# Side-chain replacements in a minibinder against CysQ

The target is the 3'(2'),5'-bisphosphate nucleotidase CysQ.

Target sequence: MRWRPSASPTLTCRRRRRQCGARSGRPRPPPDFRKGGKPVPLEITPDLVDTVRAIALEAGRAILDVYHSDFTVRHKGDRSPVTEADERAETLIINAIRSRVGDHFPIVAEEAAEAGSIPEVGDAPFWLVDPLDGTKQFVNRQGEFTVNIALIEHRLPQLGVIHAPAIGATYWGSAQGAFAETEGAPARAIACRPLPEKRLVAVASRSHRNVETDSYLASHDVAEIMSSGSSIKFCLVASGRADVYPRLGRTMEWDTAAGHAIVRFAGGTVTDMAGIELLYAKPGFENPSFVARGAPPVPPGRR

Starting binder sequence: EIDFEKIVERIYKFHQENEDVSLSEILILYSFVLFTEEEREEFKEVIEERKERFTEEELELLKEFIEKNKV

Co-folded model of the target and the binder:
Amino acid sequence: MRWRPSASPTLTCRRRRRQCGARSGRPRPPPDFRKGGKPVPLEITPDLVDTVRAIALEAGRAILDVYHSDFTVRHKGDRSPVTEADERAETLIINAIRSRVGDHFPIVAEEAAEAGSIPEVGDAPFWLVDPLDGTKQFVNRQGEFTVNIALIEHRLPQLGVIHAPAIGATYWGSAQGAFAETEGAPARAIACRPLPEKRLVAVASRSHRNVETDSYLASHDVAEIMSSGSSIKFCLVASGRADVYPRLGRTMEWDTAAGHAIVRFAGGTVTDMAGIELLYAKPGFENPSFVARGAPPVPPGRR
Amino acid sequence: EIDFEKIVERIYKFHQENEDVSLSEILILYSFVLFTEEEREEFKEVIEERKERFTEEELELLKEFIEKNKV
Repeated sequence: MRWRPSASPTLTCRRRRRQCGARSGRPRPPPDFRKGGKPVPLEITPDLVDTVRAIALEAGRAILDVYHSDFTVRHKGDRSPVTEADERAETLIINAIRSRVGDHFPIVAEEAAEAGSIPEVGDAPFWLVDPLDGTKQFVNRQGEFTVNIALIEHRLPQLGVIHAPAIGATYWGSAQGAFAETEGAPARAIACRPLPEKRLVAVASRSHRNVETDSYLASHDVAEIMSSGSSIKFCLVASGRADVYPRLGRTMEWDTAAGHAIVRFAGGTVTDMAGIELLYAKPGFENPSFVARGAPPVPPGRR
Repeated sequence: EIDFEKIVERIYKFHQENEDVSLSEILILYSFVLFTEEEREEFKEVIEERKERFTEEELELLKEFIEKNKV
């Protein structure tokens, strides 16, 4: 229903959210997120984080059902693959956000956006969803694919959740910190490690290492390059297992928003090549080249 | 509470399903999981019970992982 952080210490959707979306079967008009010409303040509560994590896990189960079947692969206009898993996960995530969190903010999701359905986001908070990052890995029966859900406010990610269903791991970040969990173990706090001056550990795409990214890596003192698919690369930086993740080339905002949140709240940064933090709600939702980096070195005399 | 059998089964299944991803690379994905001394001993027992699933080199990687991932 309505998000009113000033009326409550937790940003919760009251029972009215259960009335939304389930009956119409039609796209609803975008709600008006502005009041008095100014955005309503957003508060990310532990309950909201738990809800979004649960949605990501549910989407992951739907993805695994398709993954273990004889699924059909289609190709989009840019030749990138798409499957039923992408579409089912996206529909599930959109419906679950609307019913369990509320229909308060626009939802920009990869498959809907590529089909031409992009809501106006204005100055209010909005969701960025990539229901299945790493479709190439998925199609090739490689388990590095992920679910990505992020909430943006003031052009920066305030909550990000990444779930890797084949791995059984989930990462998330918000103002409460960055965390990871796996099936069979409790959640644990994670943090970027302090950046070394030399002998960086980099992570780069398993399937896509272009000349520009290779040149970037060669121009830095990199001792090791790890390969990984999907948004997991952000998670490796956020957990202190890698120092840098460079991506020279275009990505979409839904590819980076969740990973950006997790790195940011783990003490790292995600910037363009000029060192300016990556911003969201850009025209076309396209990103420039970016670098995710670990934490700045700890000064002497501090923790 | 840690379910070591579930963790080992997930690692093994991922390893079997992903021929192009080494066990070393898979273990990096689990490096956020930390263990107390008691938990490390339990984990070693679970690994020993399943040692036929792994090569000797892989068993050494699992041993290193357990020791590096301590609280």

All structures and effects described here come from a prediction model, and binding has not been measured.

## I7A and I28F

Replacing two binder isoleucines, with I7A in helix 1 and I28F in helix 2, is predicted to weaken binding greatly. The starting design remains the baseline. There, I28 rests against target M226 and R241, while I7 only grazes the target's E183–A185 loop. The variant cannot be placed reliably, so its contacts offer no explanation.

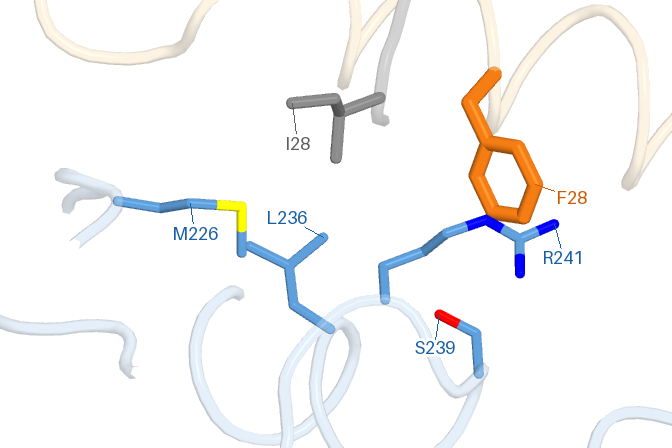
I28F overlaid on the baseline pose near target M226, L236 and R241, with the old side chain gray, the new one orange and target residues blue. In every panel, a dashed line is a polar contact in that particular model; the discussion ignores those that don't recur across predictions.

## D3S and F32L

The loop replacements D3S and F32L are expected to hurt badly. In the baseline, D3 shares a backbone hydrogen bond with target G184, and F32 lies against target A169, Y171, A180, E181 and T182. No dependable arrangement emerges for the variant. Leucine may cover that broad patch less well than a flat ring.

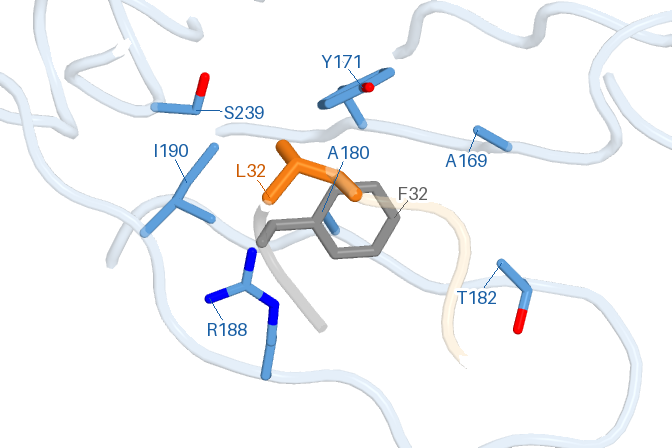
F32L among target A169, Y171, A180 and T182.

## E1G and K6E

With E1G at the binder's N-terminus and K6E in helix 1, the modelled interaction gets much weaker. Position 1 has little contact either way. K6 lies against target E183, so glutamate there brings two negative charges together. Repulsion is a likely cause, though K6E is not tested alone.

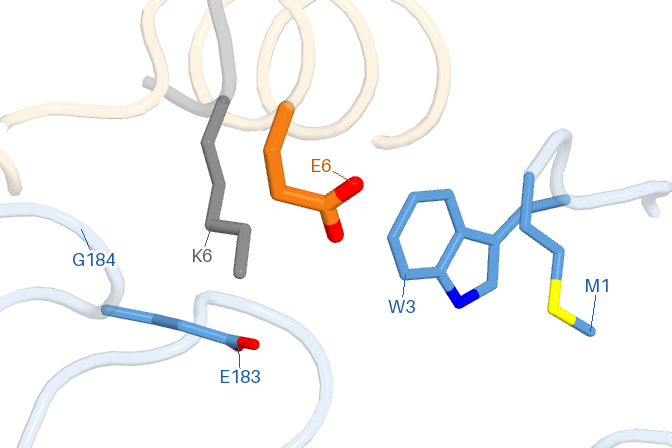
K6E beside target E183 and G184.

## F32R and V33T

The predicted effect of the adjacent loop replacements F32R and V33T is strongly negative. Baseline V33 only skims target T182 and A185, whereas F32 covers the patch around target Y171. The variant's placement is uncertain, but a charged arginine plausibly suits that largely nonpolar surface poorly.

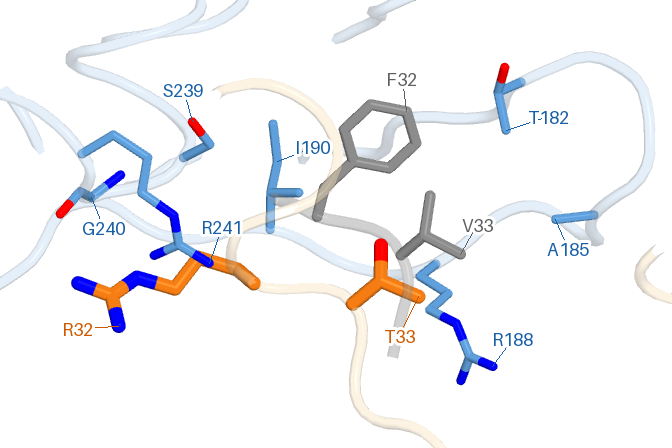
F32R and V33T overlaid on the baseline pose near target T182, A185 and R188.

## E25Q and V33F

E25Q in helix 2, with V33F in the following loop, is predicted to be harmful. Neutral glutamine gives up the salt bridge to target R206, while F33 settles against target T182. Elsewhere, binder E39 gains a salt bridge to target R188, but binder N18 and L34 each lose a contact. The missing R206 pairing may contribute, among several shifts.

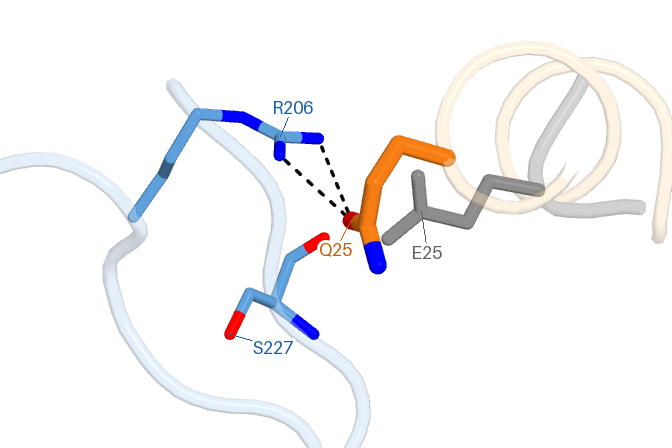
E25Q near target R206 and S227.

## N18E and L34E

Binding is predicted to weaken sharply with the loop replacements N18E and L34E. In the baseline, N18 touches target Q142 and hydrogen-bonds to the backbone of target G143. L34 meets target R188 through both packing and a backbone hydrogen bond. Without a trustworthy model of the variant complex, the damage cannot be traced to either site.

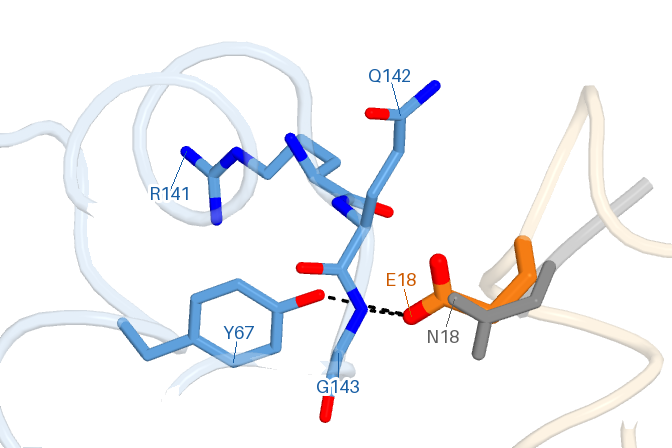
N18E near target R141, Q142 and G143.

## D3F and I7T

D3F in the N-terminal loop and I7T in helix 1 are expected to hurt considerably. F3 lies against target G184 and A185 but lacks the backbone hydrogen bond that D3 makes to G184. T7 has no lasting contact, and binder K6 stops packing against target E183. The added ring apparently cannot make up for a looser hold on this target loop.

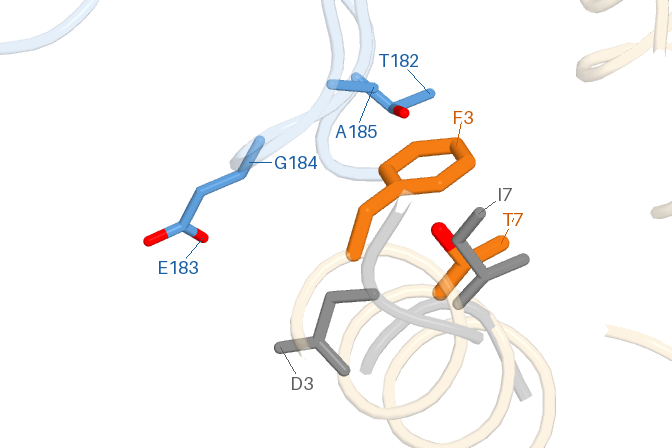
D3F and I7T along target T182, E183, G184 and A185.

## I2V and E25S

The modelled interaction gets weaker with I2V near the N-terminus and E25S in helix 2. The shorter valine only brushes target A185, where isoleucine packs, and serine loses the salt bridge to target R206. Both variants that remove the charge of binder E25 fare worse, which suggests that it matters, although each carries another replacement.

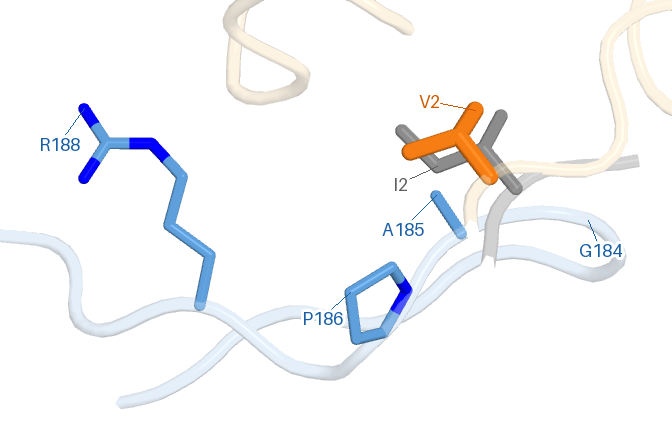
I2V beside target G184, A185 and P186.

## N18R and I28M

Combining N18R, in the loop after helix 1, with I28M in helix 2 has a negative predicted effect. R18 trades the hydrogen bond to target G143 for a salt bridge with target E144, but also approaches the positive target R206, which may cancel the benefit. M28 keeps contact with target M226 and touches target L236 in place of R241.

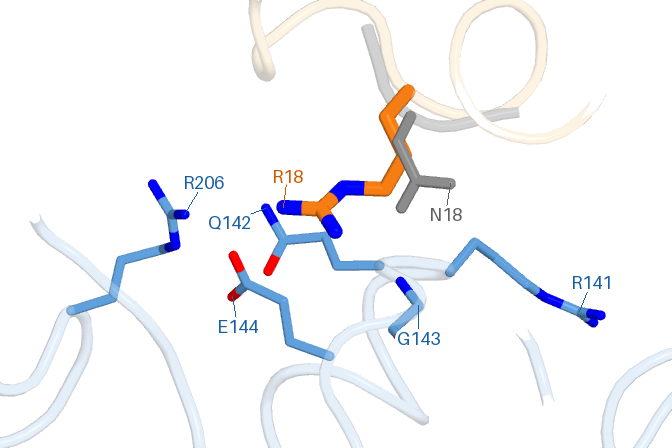
N18R near target Q142, G143, E144 and R206.

## R10H and V21E

R10H in helix 1 and V21E in the following loop are predicted to weaken binding. H10 hydrogen-bonds to the backbone of target I167 and still touches target E183, but the salt bridge to E183 is gone. E21 gains one with target R206, while binder L34 loses its packing against target R188. The new charge pair seems not to repay these losses.

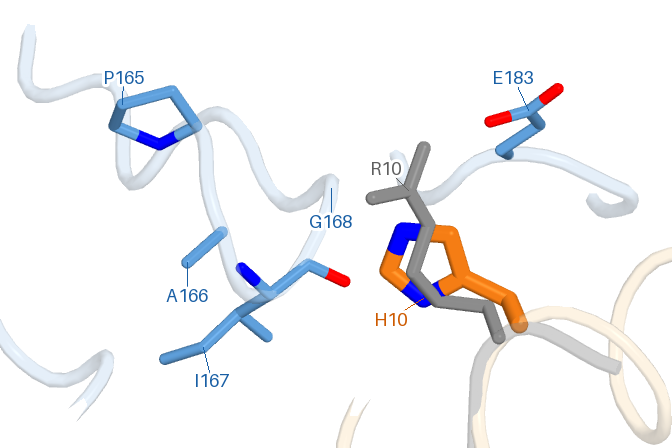
R10H near target I167, G168 and E183.

## I2V and L29F

Pairing I2V near the N-terminus with L29F in helix 2 is predicted to strengthen binding, and this variant becomes the baseline. F29 keeps leucine's contact with target I167 and its backbone hydrogen bond to target Y171, and also reaches target I232. V2 retains the contact with target A185. Since I2V also appears in a weaker variant, fuller hydrophobic packing by the ring is the likelier source of the gain.

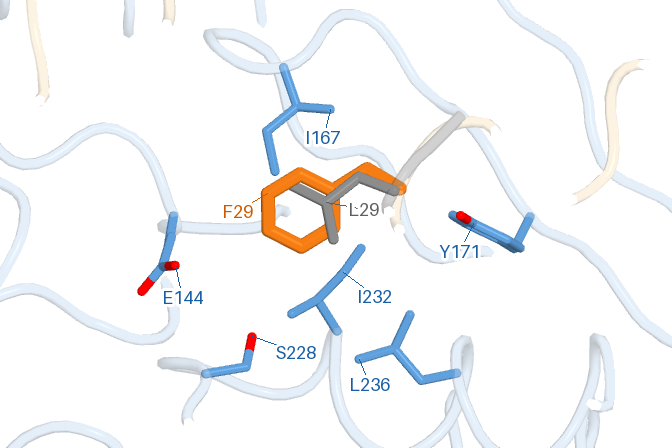
L29F among target I167, Y171 and I232.

## E1M and F14M

E1M at the N-terminus and F14M in helix 1 are predicted to be very harmful. Position 1 stays at the fringe of the interface. M14 keeps phenylalanine's contacts with target G143 and I167 but loses target A166, and binder F32 loses target A169. A flexible chain may support this packing less well than a rigid ring.

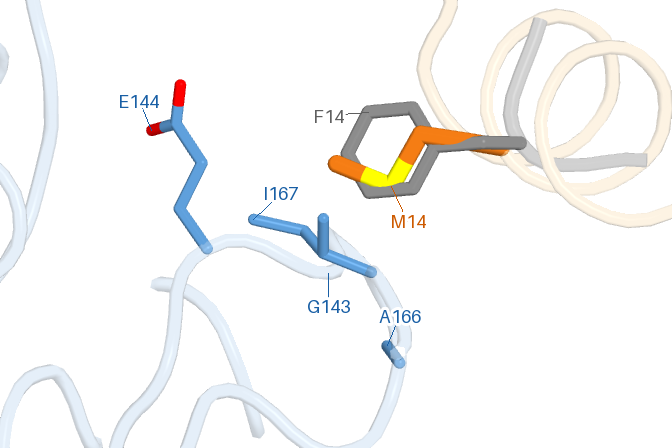
F14M beside target G143, A166 and I167.

## I7L and E19P

I7L in helix 1 and E19P in the following loop are expected to help, and both join the baseline. Position 7 shifts its faint contact from target E183–A185 to target T182, and position 19 has no stable contact before or after. The contacts do not explain the gain. Proline might stiffen the loop, or leucine might suit the helix better.

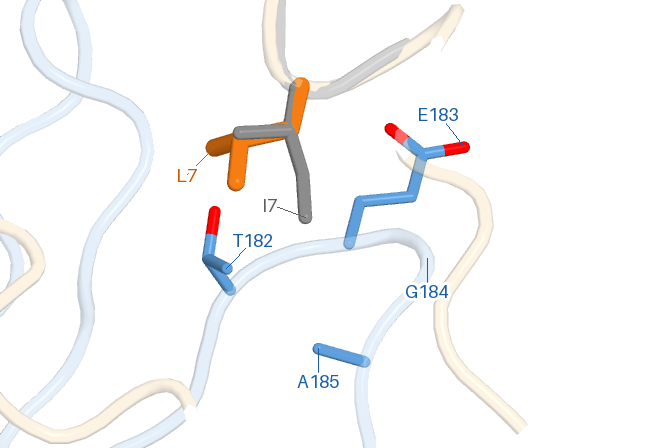
I7L near target T182, E183, G184 and A185.

## V21L and I28D

With V21L in the loop before helix 2 and I28D within that helix, the modelled interaction gets stronger, and the baseline takes on both. L21, like valine, only grazes target E144 and R206. D28 lies against target M226 and R241 and adds a salt bridge to R241, which isoleucine cannot make. That pairing is the most evident explanation, though it is not isolated.

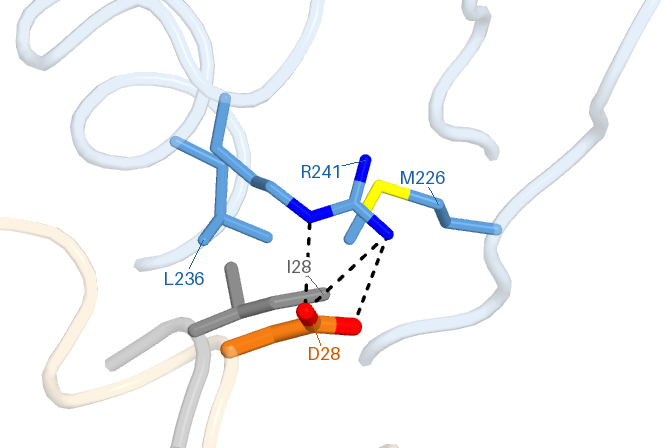
I28D near target M226, L236 and R241.

## F29V and R53K

The predicted effect of F29V in helix 2 and R53K in helix 3 is negative. In the current baseline, F29 touches target E144, I167 and I232. Valine keeps only I167, along with the backbone hydrogen bond to target Y171. Position 53 makes no lasting contact with either side chain, so the shorter reach at position 29 is the probable cause.

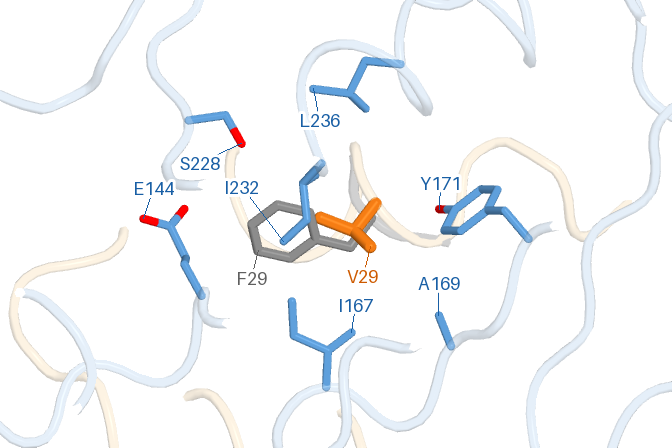
F29V among target E144, I167, Y171 and I232.

## V2I and F32D

The loop replacements V2I and F32D are predicted to weaken binding severely. Position 2 touches target A185 either way. Of the patch covered by F32, aspartate retains only target A180. Binder F29 also loses its hydrogen bond to target Y171, and binder F14 its contact with target A166. This suggests that the F32 ring helps seat neighbouring parts of the interface.

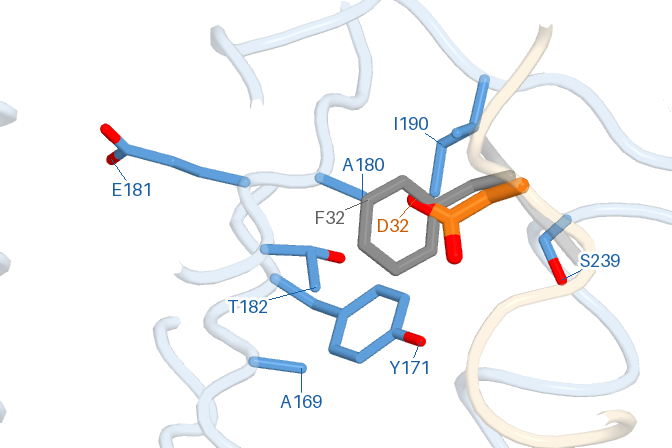
F32D among target A169, Y171, A180 and T182.

## The resulting design

The best design carries I2V, I7L, E19P, V21L, I28D and L29F. It is predicted to bind much more strongly than the starting design, and its interface is modelled with confidence.

Final binder sequence: EVDFEKLVERIYKFHQENPDLSLSEILDFYSFVLFTEEEREEFKEVIEERKERFTEEELELLKEFIEKNKV

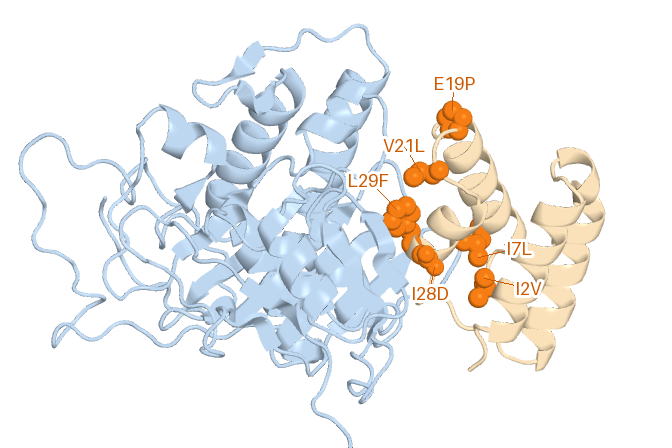
The final complex, with the target pale blue, the binder pale orange and side chains that differ from the start as orange spheres.

## What CysQ wants from a binder

The predictions favor aromatic side chains at binder positions 14, 29 and 32. F14 covers target G143, A166 and I167, F29 reaches target I232, and F32 lies across the strands bearing target Y171 and A180. Binder Y30, never replaced, adds packing and a hydrogen bond to the backbone of target I167.

Around this core, the models favor complementary charges: binder K6 and R10 near target E183, and binder D28 against target R241. An acid at binder position 25 also looks preferable, although its starting salt bridge to target R206 is not among the final contacts. At the edges, binder D3 and N18 hydrogen-bond to the target backbone at G184 and G143, and binder L34 rests on target R188.

The predictions argue against smaller or charged side chains in place of the core rings, an acid facing target E183, and replacements that give up the edge hydrogen bonds. Because every variant changes two positions, each single-residue preference remains an inference.